Student: A tyrosine on one of the target's strands sits in the middle of this site. The target is an EF-hand domain-containing protein from Chitinophagaceae: MVTLTNRHLIITKNIIEKLFAGAAQVNWVYYANKKTILIASQHDDLFKSLHKTNMSMLKFKNSNGDRSISIEELLIDNNMDHTDRELPFTADEQMKILSINIA

The binder is a nanobody, numbered sequentially rather than by an antibody scheme, and starts as: QVQLQESGGGLVQAGGSLRLSCAASGSISSFPALGWYRQAPGKQRELVAAILSDDKTYYANSVKGRFTISRDNAANTVYLQMNSLKPEDTAVYYCNVEKQLSPGKVDDYWGQGTQVTVSS

Predicted starting complex, target first:
């Protein structure tokens, strides 16, 4: 599950373990024309080469192993709805990429 | 806005070759990366090949040594030369570019796709 809470992406442990196991940081890119964020582990050099990315700490959220990423600046800079909500997502387990729709 | 149109797909026997083309409506020299993706029925879209602005290339392991990505900046066209085709290469092939708007922020553009079918 992926949620927007207090202007943070909250990503559940099962997704983190499948896609980003062992990463302390992620690289991400925002696709403005479809309001979508792609996220990959700091260790994914191809993702970083294909995109000029933002880097964020993959913060610990709780004792259940959920992690958080601040997107406050993204929401403000793009005048986006910051209401706390569940977000649609796709996990590409082969490429280890998380795709999140934040429309 | 960037418009992309793929061509060159079709039906080919295993071991054969095809050359895909992707014509862009604007200059491709300004994009940091140009990519070919494919999607087989019931599967996720996967990156096949990419060419960066400095001409470095990437290939998926399943196609290394058989496929070659290239570009002609004067013609605003990206190519995928596909040799030694296998039935598992059967998919719709898509051209992709990203327009950089600011750090970490892009618009992406996709073509309509071109079907490649490799018969055994």
């Amino acid at each position: 599950m992926v949620t927007l809470t207090n202007r943070h992406l909250i990503i559940t442990k099962n997704i983190i373990e499948k896609l980003f196991a062992g990463a302390a940081q992620v690289n991400w890119v925002y696709y403005a024309n479809k309001k979508t964020i792609l996220i990959a582990s700091q260790h994914d050099d191809l993702f970083k080469s294909l995109h000029k990315t933002n880097m964020s700490m993959l913060k610990f959220k709780n004792s259940n192993g959920d992690r958080s990423i601040s997107i406050e600046e993204l929401l403000i800079d793009n005048n986006m709805d910051h209401t706390d909500r569940e977000l649609p997502f796709t996990a590409d387990e082969q490429m280890k990429i998380l795709s999140i729709n934040i429309a | 806005q960037v418009q992309l149109q793929e061509s060159g797909g079709g039906l080919v026997q295993a071991g054969g070759s095809l050359r895909l083309s992707c014509a862009a409506s604007g200059s491709i020299s300004s994009f940091p990366a140009l990519g070919w993706y494919r999607q087989a029925p019931g599967k996720q879209r996967e990156l096949v090949a990419a060419i960066l602005s400095d001409d470095k290339t990437y290939y998926a392991n399943s196609v290394k040594g058989r496929f070659t990505i290239s570009r002609d900046n004067a013609a605003n066209t990206v190519y995928l030369q596909m040799n030694s085709l296998k039935p598992e290469d059967t998919a719709v092939y898509y051209c992709n570019v990203e327009k950089q708007l600011s750090p970490g922020k892009v618009d992406d553009y996709w073509g309509q796709g071109t079907q490649v079918t490799v018969s055994s």

How does it meet that tyrosine?

Tutor: The tyrosine is the target's Y31. The binder's CDR3 pairs with the backbone on either side, at Y30 and A32, while CDR1 and CDR2 rest on the target's helical L46, S49 and L50. All structures and binding changes here are computed, not measured.

Student: What does the mutant with CDR3 swaps E98G and L101V do?

Tutor: It is predicted to impair binding severely, with no reliable pose. E98 hydrogen-bonds to the target's Y31 and H51, which glycine's lone hydrogen cannot do. L101 only grazes the target's A32, so losing glutamate is the likelier cause.

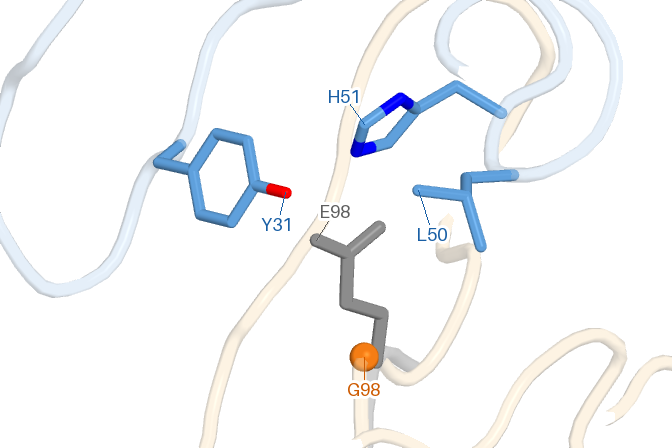
E98G near target Y31, L50 and H51, with the old side chain gray, the new one orange and target residues blue. Throughout, dashed lines are the polar contacts of just the one model drawn; some don't hold up in repeat predictions, and the text doesn't count them.

Student: And L52Q in CDR2 with D107M in CDR3?

Tutor: The ranking is essentially unchanged. Q52 keeps the target's S49 but lets go of L50. M107 still lies against the target's N33 without aspartate's hydrogen bond. New bonds from the binder's Q100 and D108 may compensate. The start remains the running best.

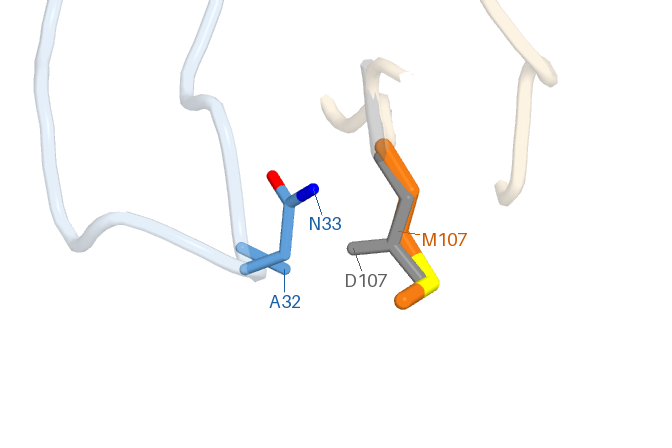
D107M beside target A32 and N33.

Student: What about P103R and V106A in CDR3?

Tutor: This mutant ranks better and becomes the running best. Proline hardly reaches the target, whereas R103 hydrogen-bonds to the target's T53 backbone and, through its own backbone, to N54. A106 keeps valine's backbone pairing but loses the target's V29, so I suspect arginine supplies the gain.

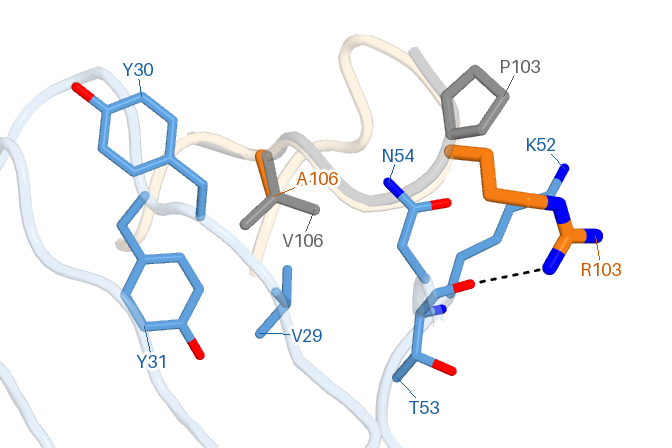
V106A and P103R with target V29, Y30, Y31, K52, T53 and N54.

Student: Suppose we add P32Y in CDR1, plus Q100L and D107N.

Tutor: Together they are predicted to improve binding, and all carry forward. P32 has no lasting contact, but tyrosine's long ring reaches the target's L50, H51 and K52, and it hydrogen-bonds to the S49 backbone. L100 and N107 keep their predecessors' contacts with the target's K52 and N33. Tyrosine is the visible gain, though nothing isolates it.

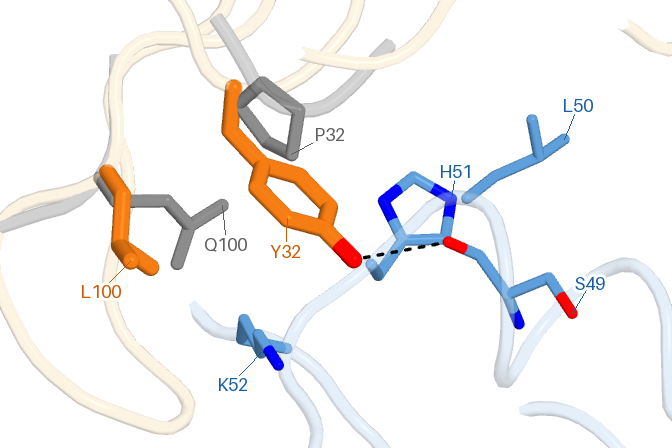
P32Y and Q100L against target S49, L50, H51 and K52.

Student: How do Y32E and K105A fare?

Tutor: Far worse than the running best. Of tyrosine's target partners, E32 keeps only K52. In CDR3, alanine gives up lysine's hydrogen bond to the target's N78 and its packing on A32. Either loss could matter.

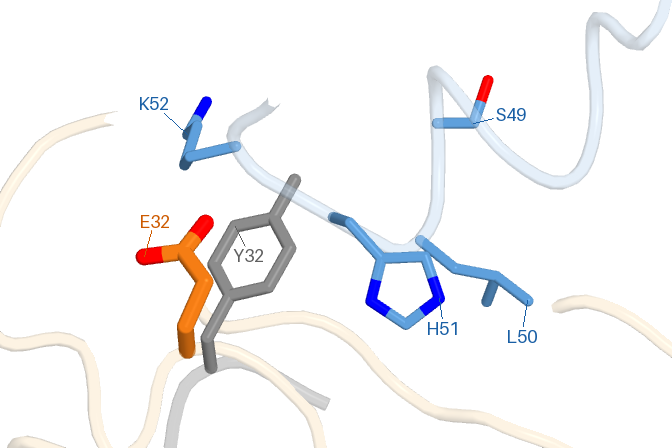
Y32E near target S49, L50, H51 and K52.

Student: And L101I with R103K?

Tutor: Predicted binding holds level, and neither is kept. Isoleucine, like leucine, only brushes the target's A32. R103 bonds to the target's T53 backbone but sits near the like-charged K52; lysine simply rests on T53. That may be an even trade.

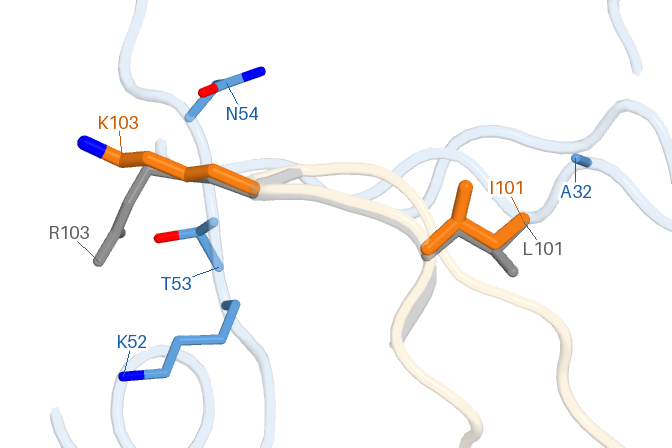
R103K and L101I with target A32, K52, T53 and N54.

Student: What comes of L100Y, R103L and Y109K, all in CDR3?

Tutor: They rank much worse, and the pose becomes uncertain. Tyrosine may be too bulky where L100 meets the target's K52, and leucine cannot make arginine's side-chain hydrogen bond. Y109 scarcely meets the target's N33. The three effects cannot be separated.

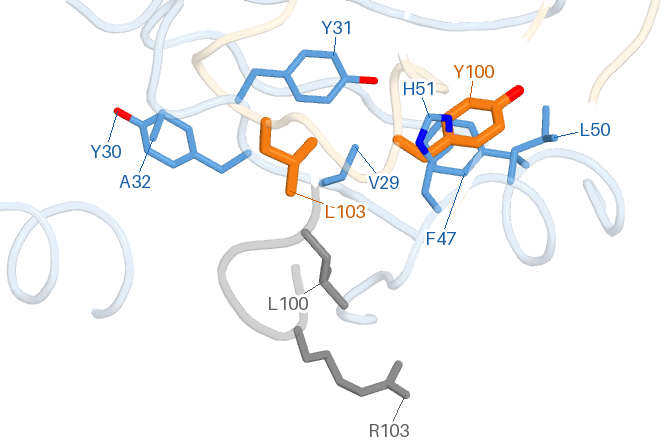
L100Y and R103L laid onto the earlier design's pose, near target Y30, Y31, L50 and H51.

Student: Then Y32T with L101G?

Tutor: Predicted binding is heavily impaired, with no dependable pose. Threonine is probably too short to span the target's S49 to K52 as tyrosine does, and glycine may loosen CDR3.

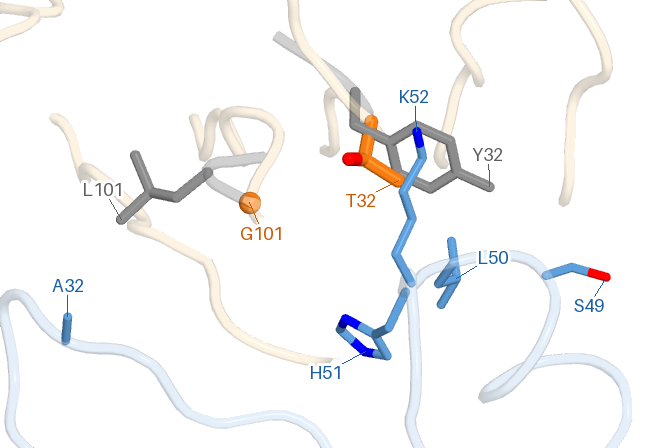
Y32T and L101G with target A32, S49, L50, H51 and K52.

Student: What if Y32G comes with G104R in CDR3?

Tutor: That ranks far worse. G32 has no stable hold on the target. G104 pairs backbone to backbone with the target's Y30 and K52; arginine keeps only the Y30 pairing, while reaching W28, N54, M55 and S56. These new contacts apparently do not repay the losses.

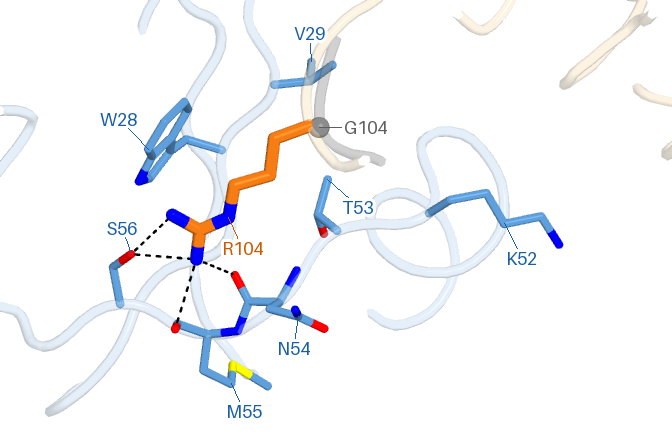
G104R among target W28, K52, N54, M55 and S56.

Student: How about Y58L in CDR2, with A106V?

Tutor: The pair is predicted to improve binding and gives a new running best. L58 trades a hydrogen bond to the target's S49 for added contact with L50, alongside L46 and S49. Restored V106 covers the target's V29 again. Both put nonpolar side chains on nonpolar surface, which plausibly explains the gain, even though the binder's Y32 now retains only the target's K52.

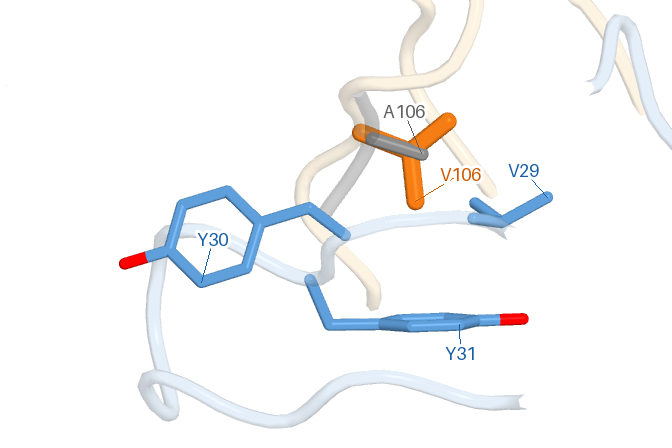
A106V against target V29, Y30 and Y31.

Student: What happens with E98Q, V106I and N107Y?

Tutor: The mutant ranks much worse and has no trustworthy pose. Glutamine removes the charge facing the target's Y31 and H51, perhaps weakening those hydrogen bonds. Isoleucine and tyrosine also add bulk by the target's V29 and N33, so the blame is unsettled.

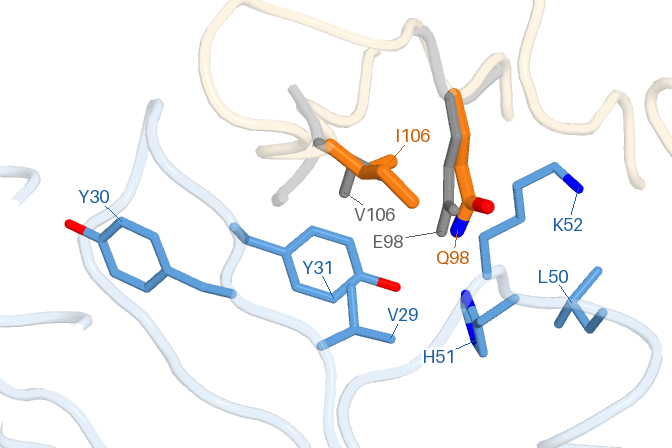
V106I and E98Q laid onto the earlier design's pose, near target V29, Y30, Y31 and H51.

Student: And A33G in CDR1 with G104D?

Tutor: A steep drop in predicted binding. A33 only skims the target's L50, and glycine loses even that. D104 forfeits both backbone pairings and lies against the target's W28 and L74, near D77, where like charges probably repel.

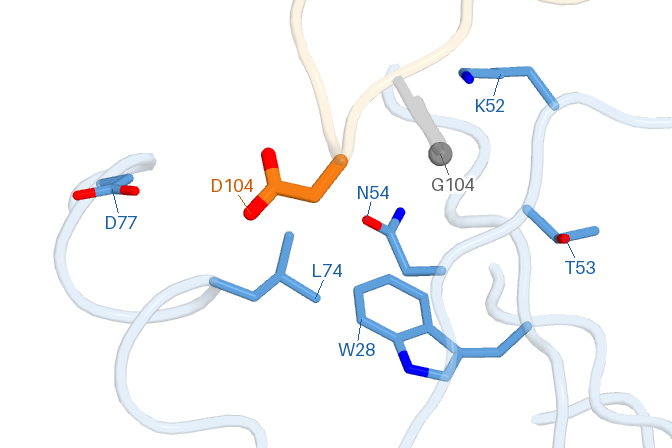
G104D near target W28, L74 and D77.

Student: Where do Y32L, A50K in CDR2 and G104S land?

Tutor: Far below the running best. L32 still meets the target's K52, and K50 settles on its L50. S104 keeps both backbone pairings and adds a hydrogen bond to the target's N54. These contacts do not explain the fall, but elsewhere the binder's E98 loses the target's H51, and framework Q44 and L47 lose D92 and L46, suggesting a shifted fit.

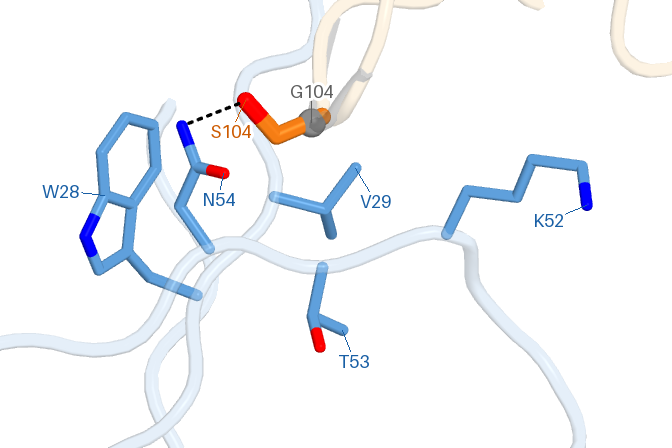
G104S with target W28, K52, T53 and N54.

Student: What of V106K with D108E?

Tutor: They are predicted to impair binding greatly, leaving no credible pose. Lysine brings charge to the spot where valine covers the target's V29 and Y31. D108 packs on the target's Y31, hydrogen-bonds to N33 and forms a salt bridge with K34; glutamate keeps the charge but may overreach.

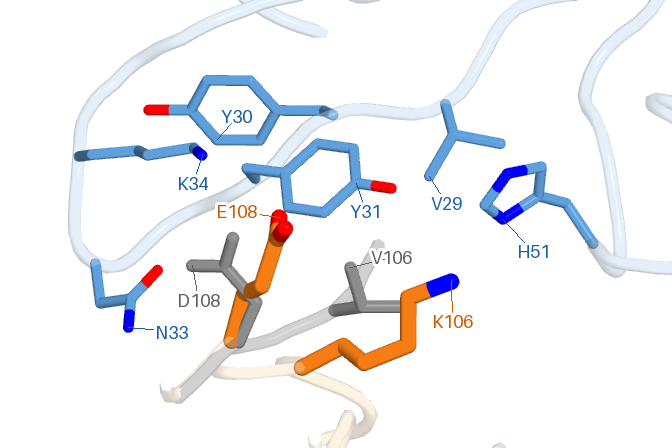
V106K and D108E laid onto the earlier design's pose, near target V29, Y31, N33 and K34.

Student: And K56L in CDR2 with G104K?

Tutor: This one ranks far worse. L56 loses a faint contact with the target's S49. K104 reaches the target's W28 and N54 but drops the K52 pairing, while the binder's R103 loses T53. Every replacement of G104 fares badly, suggesting the loop needs glycine's small size or flexibility, though each comes with other swaps.

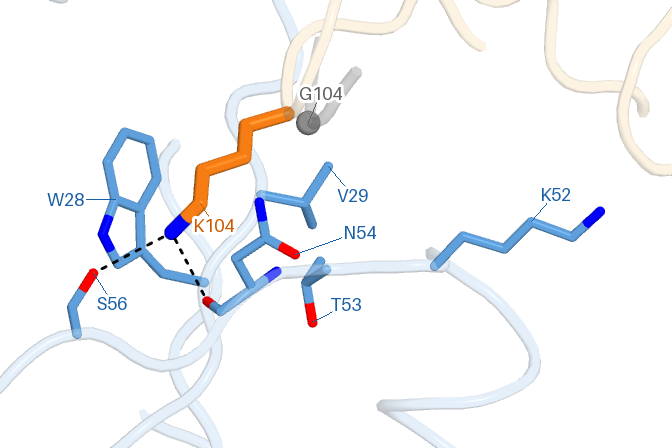
G104K near target W28, K52, T53 and N54.

Student: What do L52Y, E98Q and K105R give?

Tutor: Much worse predicted binding, without a settled pose. Tyrosine enlarges a residue at the fringe of the target's S49 and L50, and arginine may fit less well than lysine among the target's Y30, A32 and N78. Every mutant lacking E98 loses its pose, which points to that glutamate without proving it.

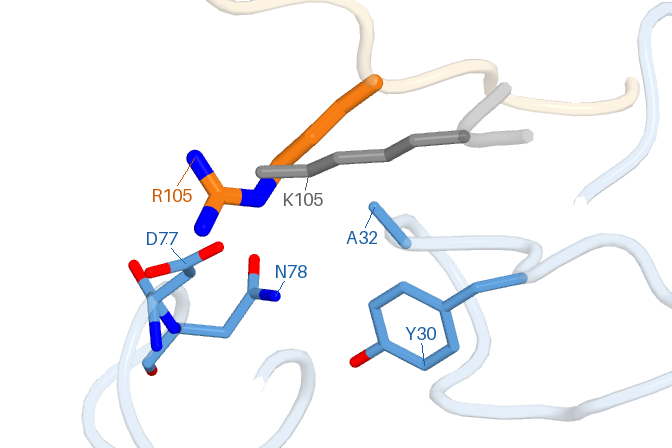
K105R laid onto the earlier design's pose, near target Y30, A32, D77 and N78.

Student: So which design is best overall?

Tutor: The one carrying P32Y, Y58L, Q100L, P103R and D107N, with V106 restored. It ranks far better than the start, and its predicted interface is confident: QVQLQESGGGLVQAGGSLRLSCAASGSISSFYALGWYRQAPGKQRELVAAILSDDKTLYANSVKGRFTISRDNAANTVYLQMNSLKPEDTAVYYCNVEKLLSRGKVNDYWGQGTQVTVSS

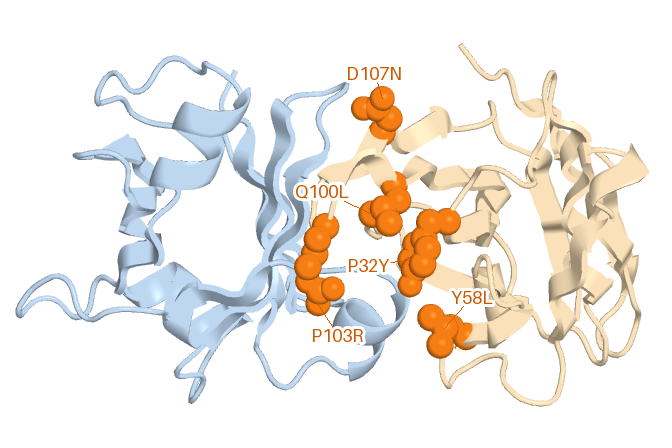
The final complex, with the target pale blue, the binder pale orange and side chains that differ from the start as orange spheres.

Student: What does this target want from a binder?

Tutor: The predictions favor a CDR3 that pairs with the target's backbone at Y30, A32 and K52, using glycine at 104 and a small nonpolar residue, apparently best valine, at 106. Around that they favor E98 for the target's Y31 and H51, K105 for N78, and D108 for N33 and K34. Tyrosine at binder position 32 and leucine at 100 suit the target's K52, leucine at 58 suits its L46 and L50, and arginine or lysine at 103 reaches T53. Position 107 seems more tolerant.

They disfavor removing E98's charge, any side chain at 104, charge at 106, and smaller residues at 32. Because the swaps come in groups, each preference remains an inference.